# A minibinder and an actinomycete kinase, change by change

Our target was a kinase from Actinomycetes.

Target sequence: MPTRTACSRPEPERPRAPEAMRPEEVEALVRARPWADHSGARELVRAFPDRLRTVLERWDLTVVRAFAEGAGLPVLEVVGRASGPAVLKLGGHGADLSQQVRVLQAADGRGFVRVLEHDEEQDAVLLEKLGPTLFRTVPDPVEQAAHLAALLPAAWALPTECAEILEPGAKARGLLVLVDGALAVESEPAESGGERPGLGTRHRDVLERARELALALIEEPAAELVLVHGDPHAGNALRRGEEHVLIDPDGFLGEREYDAGVALRDHQQMIDVLERSDGPGAGRRRHAQLVASTADQLGLEEERVAAWAHLERVTTGVHLHRLGWRDEGEAWLRTARAVLS

Starting binder: SEVTLEKLMAALAVVANEDGLDEDEFEEFLEKFAKPIFRKFAKANGKSDEDGDEMVEEFKEKYEKGELKSAKSPDGVPMNKLVAISIVSQFL

Predicted complex (target, then binder):
Amino acid sequence: MPTRTACSRPEPERPRAPEAMRPEEVEALVRARPWADHSGARELVRAFPDRLRTVLERWDLTVVRAFAEGAGLPVLEVVGRASGPAVLKLGGHGADLSQQVRVLQAADGRGFVRVLEHDEEQDAVLLEKLGPTLFRTVPDPVEQAAHLAALLPAAWALPTECAEILEPGAKARGLLVLVDGALAVESEPAESGGERPGLGTRHRDVLERARELALALIEEPAAELVLVHGDPHAGNALRRGEEHVLIDPDGFLGEREYDAGVALRDHQQMIDVLERSDGPGAGRRRHAQLVASTADQLGLEEERVAAWAHLERVTTGVHLHRLGWRDEGEAWLRTARAVLS
Amino acid sequence: SEVTLEKLMAALAVVANEDGLDEDEFEEFLEKFAKPIFRKFAKANGKSDEDGDEMVEEFKEKYEKGELKSAKSPDGVPMNKLVAISIVSQFL
């Protein structure tokens, strides 16, 4: 879950007060990405220096810093002579930015970050600089969930013609592919040599349940579809003044319960703490209460919200394993087990 | 799984670095966000609040000097926001 925030107003000294970054330093970050030498990324990497410099010149920007290392192209804190402080994004690894920009422009700052500039040819967007994430500003998981849930209607109110149309059941089918891939891993190399039980053996119960739920969602499609955010977690809600707004919408046509499920997938760490401190079942009960209250607050089908939350929690654990963050992936899957039922 | 102090500090550095904090904002981050987290980490490891407060000072010193190591998975994948949040969340 990515995190971003705005700089302060007065000419501050920063705790990590780096000098402004030169374009060459940003280019080096791209070349250092683990995917940079993959055949599918060669043109993207080769073209990046010219794209970056074109956009920096066009919008008269100075790079202040790059946000932390991530999977895609760097997201940059910048200062423009015209714009003042801003955030620069360049697309191209994965989806381009056009869909995100369409959603953000339609929202026009209502519940979402404002677009300051968009260069379609360069696949670049300049965004207003915002404050800290909801993850930091409201660290209590229960309050955090309520704040996050309150933001979702801003997406659902947008015109559905702004949404990307996916094949019927595509989201659930995509998650099912991940679940089936994990189930197929019956053994894996042990650290000491030999074999040990694989992901699909160690976590068969949560994976099999996720598979059942994905199939049920495919077979029983939602009656009403809206523009969903698609990735509404506490790291994608940033402070603007006294309120928070959403960033990074996927913006596809989907069911409201999907967004609510994603919003509740990330509270599993609270669940793990309760299971340790208050014993078996404490986290499960608390999570069930959050699902019920969120569904009631938003007028949603509670069982569908729970299904999407389980699916997203399990596939996040699987994804972390695939990235090599195996301890973290194990923790996500253990938490999914704890709330199962 | 068990989170080492090194991994926790790396995760908090990712969170702090993403925020672009000035000096006053960083002191608030340390006092309001990091300190409670390090105290819970200390408690989880059989240590005192005072031990947690020492960890805050160690984190502050290393962060300000740029001495916190970039954490990577065994496969060389750097700690991103998802991983950092996953680790920090264990101590909220």

Every structure and binding effect here was computed, not measured.

## Around the target's Trp325

Let's talk about K7D/S70Q/A71Y. It was predicted to hurt binding, so the starting binder remained our working design. The binder's Lys7, in helix 1, had formed a salt bridge with the target's Glu328. Aspartate put like charges together there, a plausible cost. In the binder's loop, Tyr71 rested against the target's Trp325 and Gln70 found no lasting partner, while the whole binder shifted.

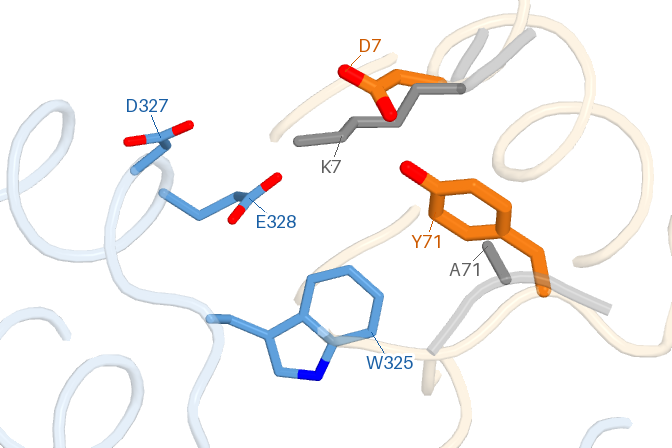
K7D and A71Y near the target's Trp325, Asp327 and Glu328, with old side chains gray, new ones orange and target residues blue. Dashes in these pictures mark polar contacts in a single prediction; the discussion ignores those that don't recur across predictions.

Computationally, the candidate carrying S73V/P78N/V83G bound far less favorably than the working design. Lacking a hydroxyl, valine lost Ser73's hydrogen bond to the backbone of the target's Leu323. Asn78 left the target's Glu69, and Gly83, in helix 4, had no side chain to lay against the target's Trp325. The binder moved, and any of these losses could have contributed.

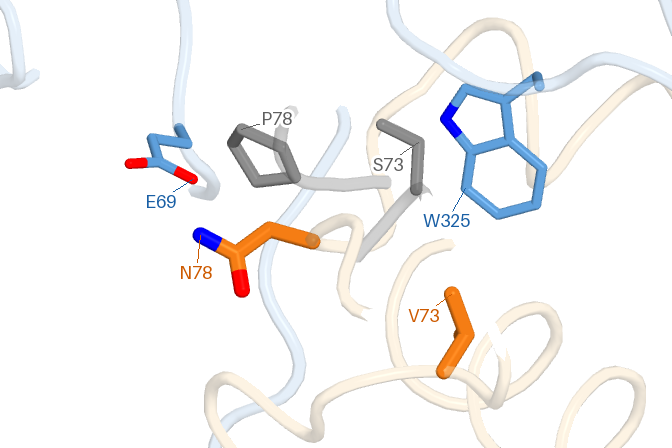
S73V and P78N with the target's Glu69 and Trp325, the old binder superimposed on the new pose.

## The target's Arg65, Arg136 and N-terminal stretch

Predicted binding strength for N17A/F33I/K72L was lower than for the working design. Alanine gave up Asn17's hydrogen bonds to the target's Arg65, although the binder resettled and its Gly20 bonded there instead. In helix 2, Ile33 reached the target's Pro139 but lost its Phe135. Position 72 only grazed the target either way.

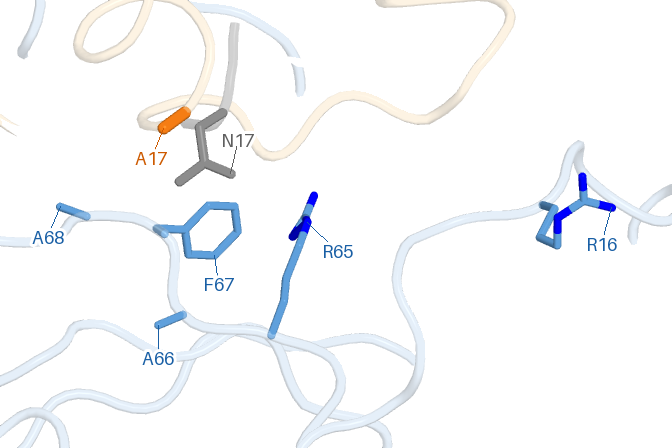
N17A beside the target's Arg65, Phe67 and Ala68.

The prediction for E18L/F26Q/F29R was sharply reduced affinity. The binder's Glu18 had hydrogen-bonded to the backbone of the target's Ala68, while its Phe26 and Phe29 lay against the target's Pro15 and Arg136. Losing both rings may have mattered, but this candidate could not be placed reliably, so its contacts were unknown.

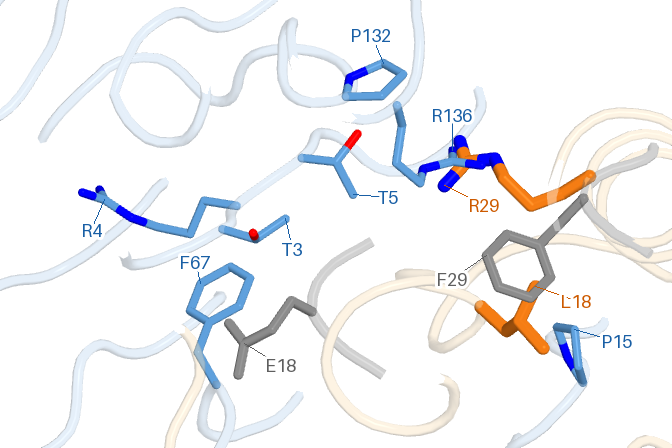
E18L and F29R, overlaid on the earlier design's pose, with the target's Phe67, Pro132 and Arg136.

Now consider K7A/D22W/V77I, which hurt modelled binding. The binder's Trp22 gained contact with the target's Arg16 and Ala17, and Ile77 stayed against the target's Leu323. Alanine, however, erased the salt bridge to the target's Glu328, perhaps costing more than the new packing returned.

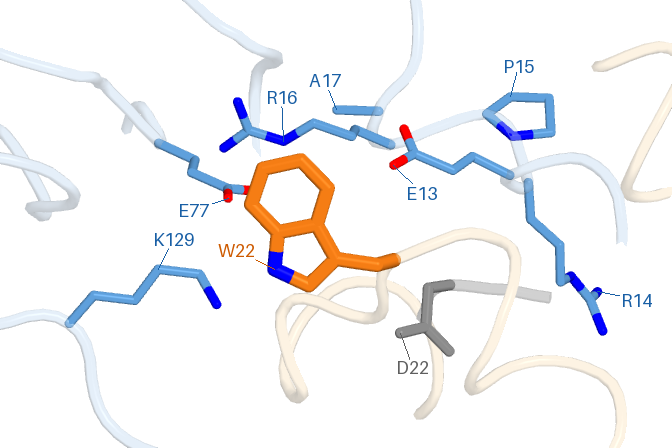
D22W near the target's Arg14, Pro15, Arg16 and Ala17.

In the calculations, G20A/P78V/L82V compared unfavorably with the working design. In the binder's loops, Ala20 settled against the target's Arg65, while Val78 abandoned the target's Glu69. The shorter Val82 no longer reached the target's Leu320. Replacing glycine and proline may also have altered the loops' preferred shapes.

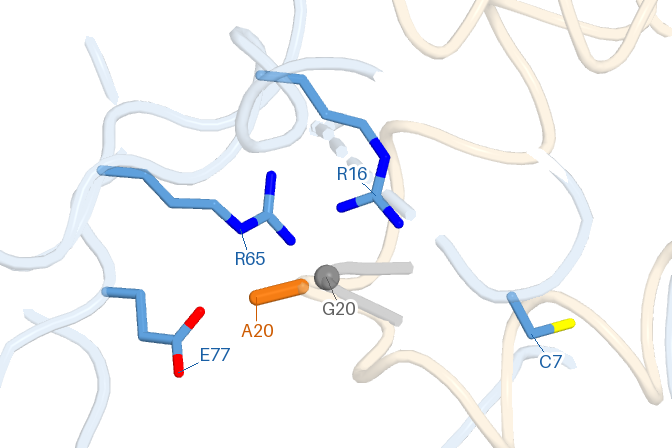
G20A with the target's Arg65 and Glu77.

Expected binding strength for E25D/F26Y/L82V was about level with the working design, which we kept. The binder's Tyr26 held the target's Pro15 and added its Arg14, while Asp25 brushed the target's Arg136. Val82 again lost the target's Leu320, suggesting that this contact was either dispensable or compensated for.

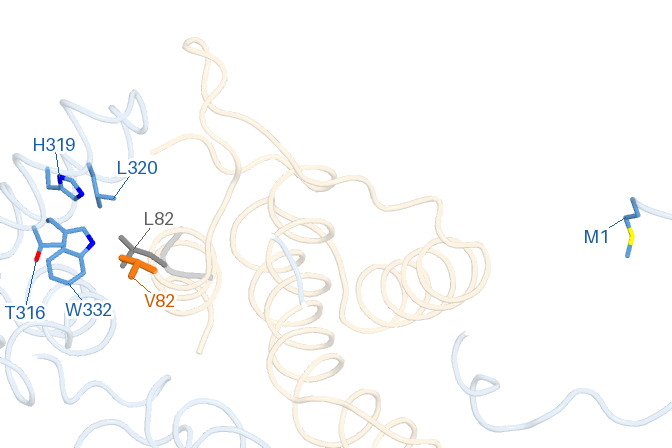
L82V near the target's Thr316, Leu320 and Trp332.

## The target's Gly324, Gly235 and Phe135

The computed verdict on V15A/E23H/S73N was affinity-neutral, and these changes were not kept. His23 removed a negative charge near the target's Glu13, and Asn73 hydrogen-bonded to the target backbone at Gly324 as well as Leu323. But the binder shifted, and its Asn17 lost the backbone bond to the target's Arg65, possibly cancelling those gains. Ala15 made no steady contact.

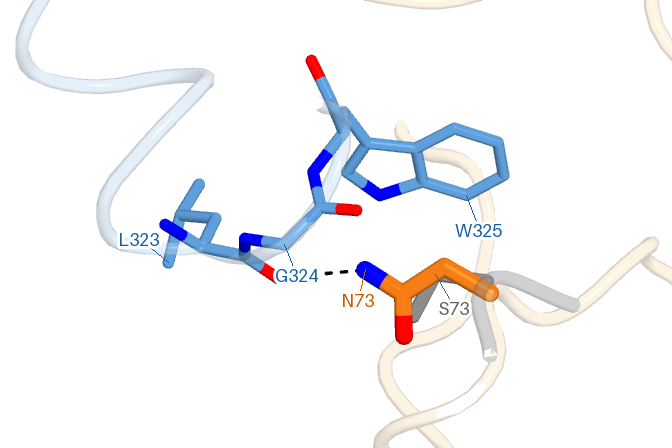
S73N beside the target's Leu323, Gly324 and Trp325.

Let's turn to E18K/F33V/I85F. It was predicted to hurt binding badly. Lys18 lost glutamate's hold on the target's Phe67 and Ala68, and the small Val33 fell short of the target's Phe135. The binder's Phe85 touched both that ring and the target's Gly235, but the pose changed and Asn17's backbone bond to the target's Arg65 disappeared.

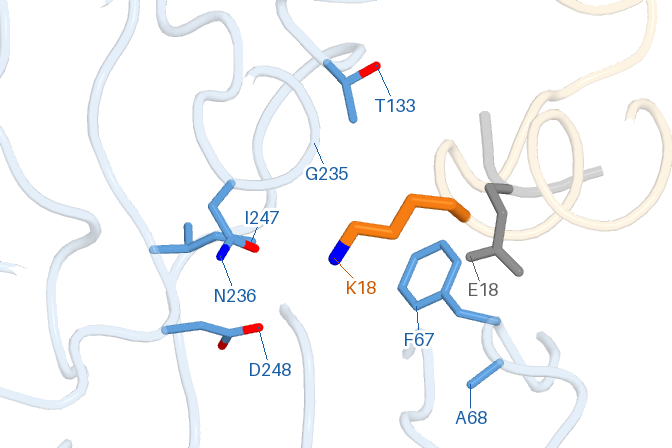
E18K among the target's Phe67, Ala68, Thr133 and Gly235.

Computationally, E2D/P74V/S89G bound more favorably, and it became the working design. Proline has no backbone NH to donate and valine does, which may explain Val74's new backbone-to-backbone hydrogen bond with the target's Gly324. Val74 also leaned on the target's Arg326. Gly89 largely released the target's Gln269, and the binder's Gln90 took over. The gain came even though Asp2 sat near the target's like-charged Asp327 and the binder's Asp75 lost its salt bridge to Arg326. No single change could be credited.

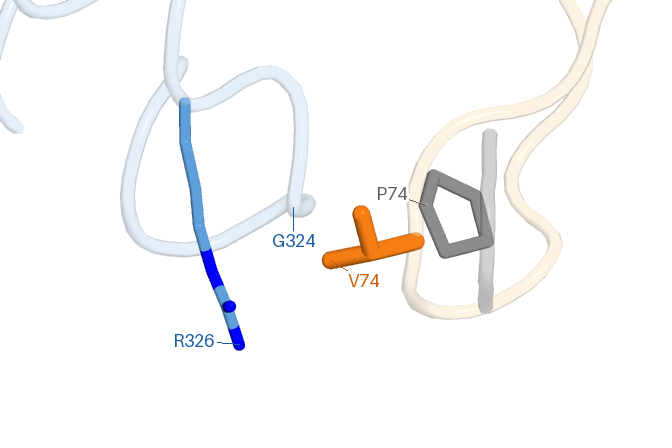
P74V with the target's Gly324 and Arg326.

Predicted binding for K7S/V88A/L92V was far weaker than for this new working design. Serine could not maintain the salt bridge to the target's Glu328. The binder's Ala88 and Val92 still met the target's Phe135, but these smaller side chains presumably buried less of the ring.

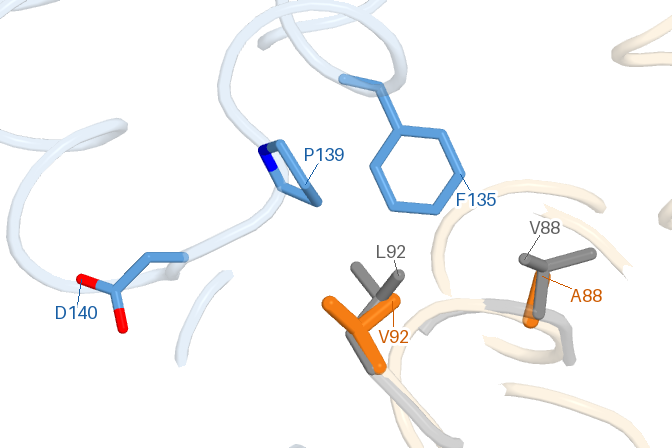
L92V and V88A near the target's Phe135 and Pro139.

For F29K/K81P/V88I, the modelled verdict was a steep drop in affinity. The binder's Phe29 had covered the target's Arg136, and its Lys81 had hydrogen-bonded to the backbone of the target's Gly235. Lysine might repel that arginine, and proline might distort helix 4, but no trustworthy arrangement emerged to check either idea.

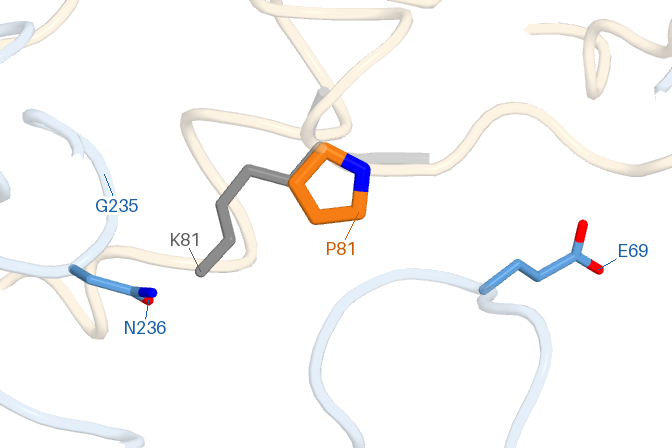
K81P with the target's Glu69, Gly235 and Asn236.

## Along the target's Arg136, Arg65 and Gln269

Let's talk about D24E/F29I/K72R. It greatly hurt predicted binding. The changed residues explained little: Ile29 still lay against the target's Arg136, and positions 24 and 72 had scant contact before or after. Elsewhere, the binder's Ser73 lost its bond to the target's Leu323, so the damage may have been indirect.

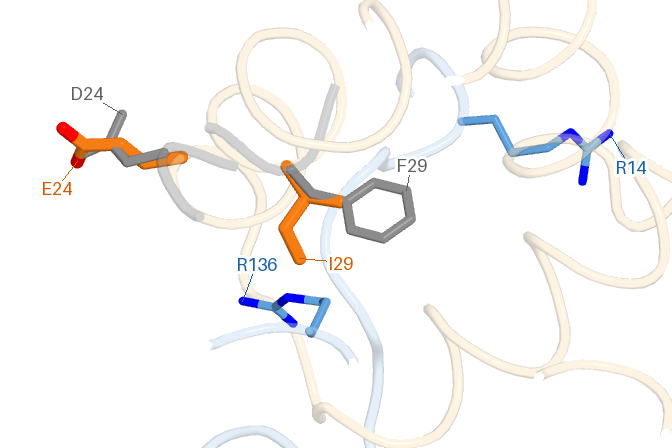
F29I and D24E near the target's Arg14 and Arg136.

By computation, N17D/L21D/Q90N bound comparably to the working design and was not carried forward. Asp17 preserved the backbone bond to the target's Arg65, and Asp21 added a salt bridge to the target's Arg136. The shorter Asn90 only skimmed the target's Gln269. Gains and losses may have balanced; a salt bridge can also yield little once its charges shed water.

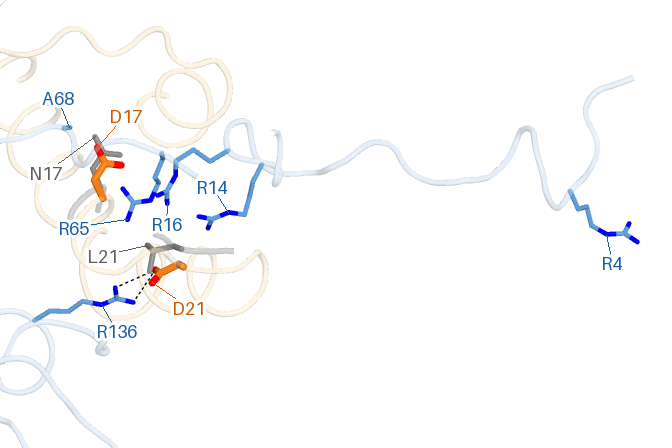
N17D and L21D with the target's Arg65, Ala68 and Arg136.

Modelled binding strength for E18M/M79G/K81Y fell far below the working design's. Met18 found the target's Thr133, and Tyr81 bonded to the target backbone at Ala234 and Gly235. Yet glycine removed Met79's contact with the target's Trp325. As the binder moved, its Phe33 left the target's Phe135 and its Ser73 lost the target's Leu323. The new contacts apparently could not replace the old.

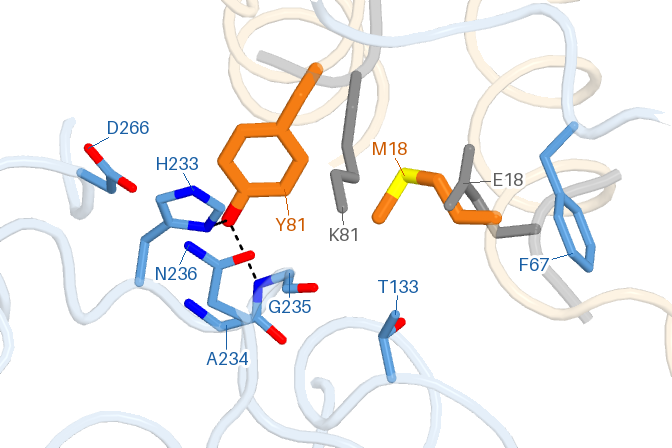
K81Y and E18M near the target's Thr133, His233, Ala234 and Gly235.

The prediction for G20N/P78K/V88S was reduced affinity. Asn20 gained hydrogen bonds to the target's Arg65 and Glu77, but Lys78 gave up proline's packing, and polar Ser88 hardly reached the target's Phe135. Lost nonpolar contact was a plausible cause, as was lost flexibility at the binder's Gly20.

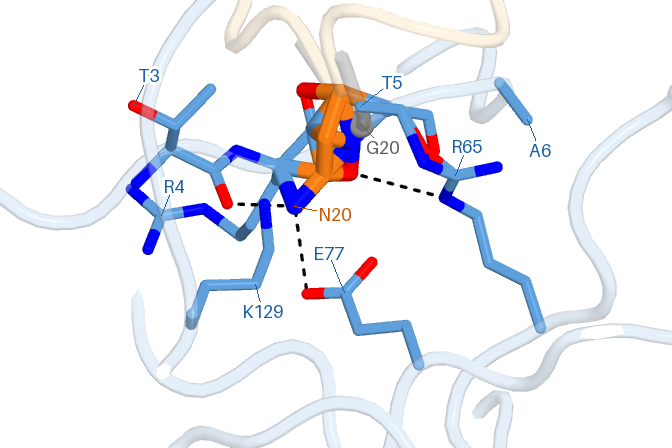
G20N beside the target's Arg65 and Glu77.

Now consider V15I/I85M/Q90N. It helped predicted binding and became the working design. The larger Ile15 packed against the target's Phe135, which valine had only grazed. Flexible Met85 kept that ring and also reached the target's Gly235. Asn90 stayed against the target's Gln269, to which the binder's Ser86 added a backbone hydrogen bond. Q90N had already appeared in a neutral candidate, hinting that the fuller hydrophobic packing mattered, though no change was tested alone.

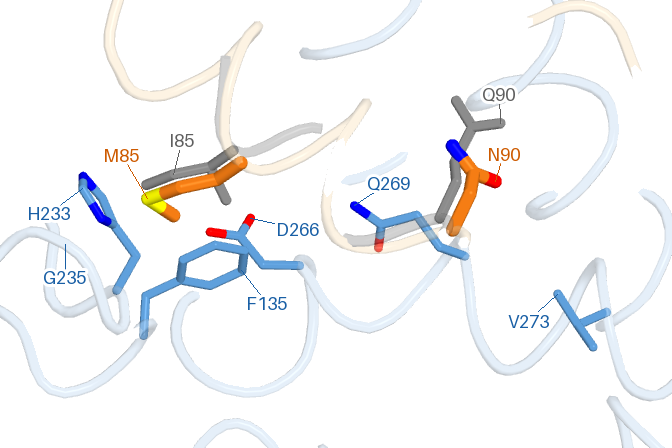
I85M and Q90N with the target's Phe135, Gly235 and Gln269.

## The interface as a whole

The best design carried E2D/V15I/P74V/I85M/S89G/Q90N and was predicted to bind far better than the start, with a confidently modelled interface.

Final binder: SDVTLEKLMAALAVIANEDGLDEDEFEEFLEKFAKPIFRKFAKANGKSDEDGDEMVEEFKEKYEKGELKSAKSVDGVPMNKLVAMSIVGNFL

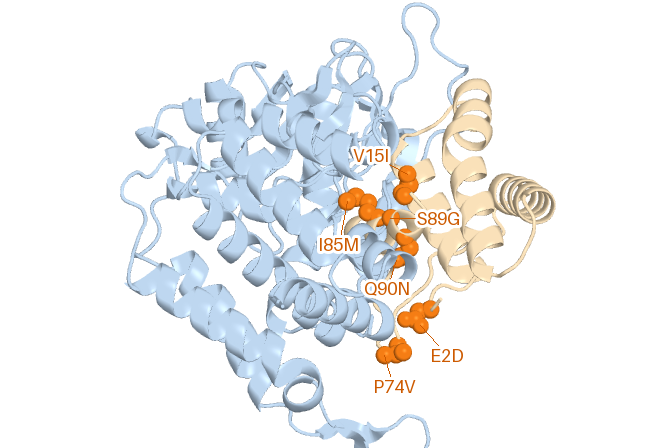
The final complex, with the target pale blue, the binder pale orange and side chains that differ from the start as orange spheres.

So what did this target want? The predictions favored substantial hydrophobic side chains at binder positions 15, 33, 85, 88 and 92, gathered around the target's Phe135, with the binder's Phe29 and Asp19 against the target's Arg136. Along the target's Leu323 to Trp325, they favored a hydrogen-bonding side chain at binder position 73, valine's available backbone at 74, and nonpolar packing from Met79 and Val83. A positive residue at 7 suited the target's Glu328, while binder positions 17 and 81 hydrogen-bonded to its Arg65 and Gly235.

Since changes always came in groups, the warnings are inferences. The predictions disfavored candidates that removed the binder's Lys7 charge, replaced its Phe29 or Phe33, shrank its residues at 79, 83 or 88, or altered its Glu18, Gly20 or Pro78. Extra contacts seldom helped when established ones were lost along the way.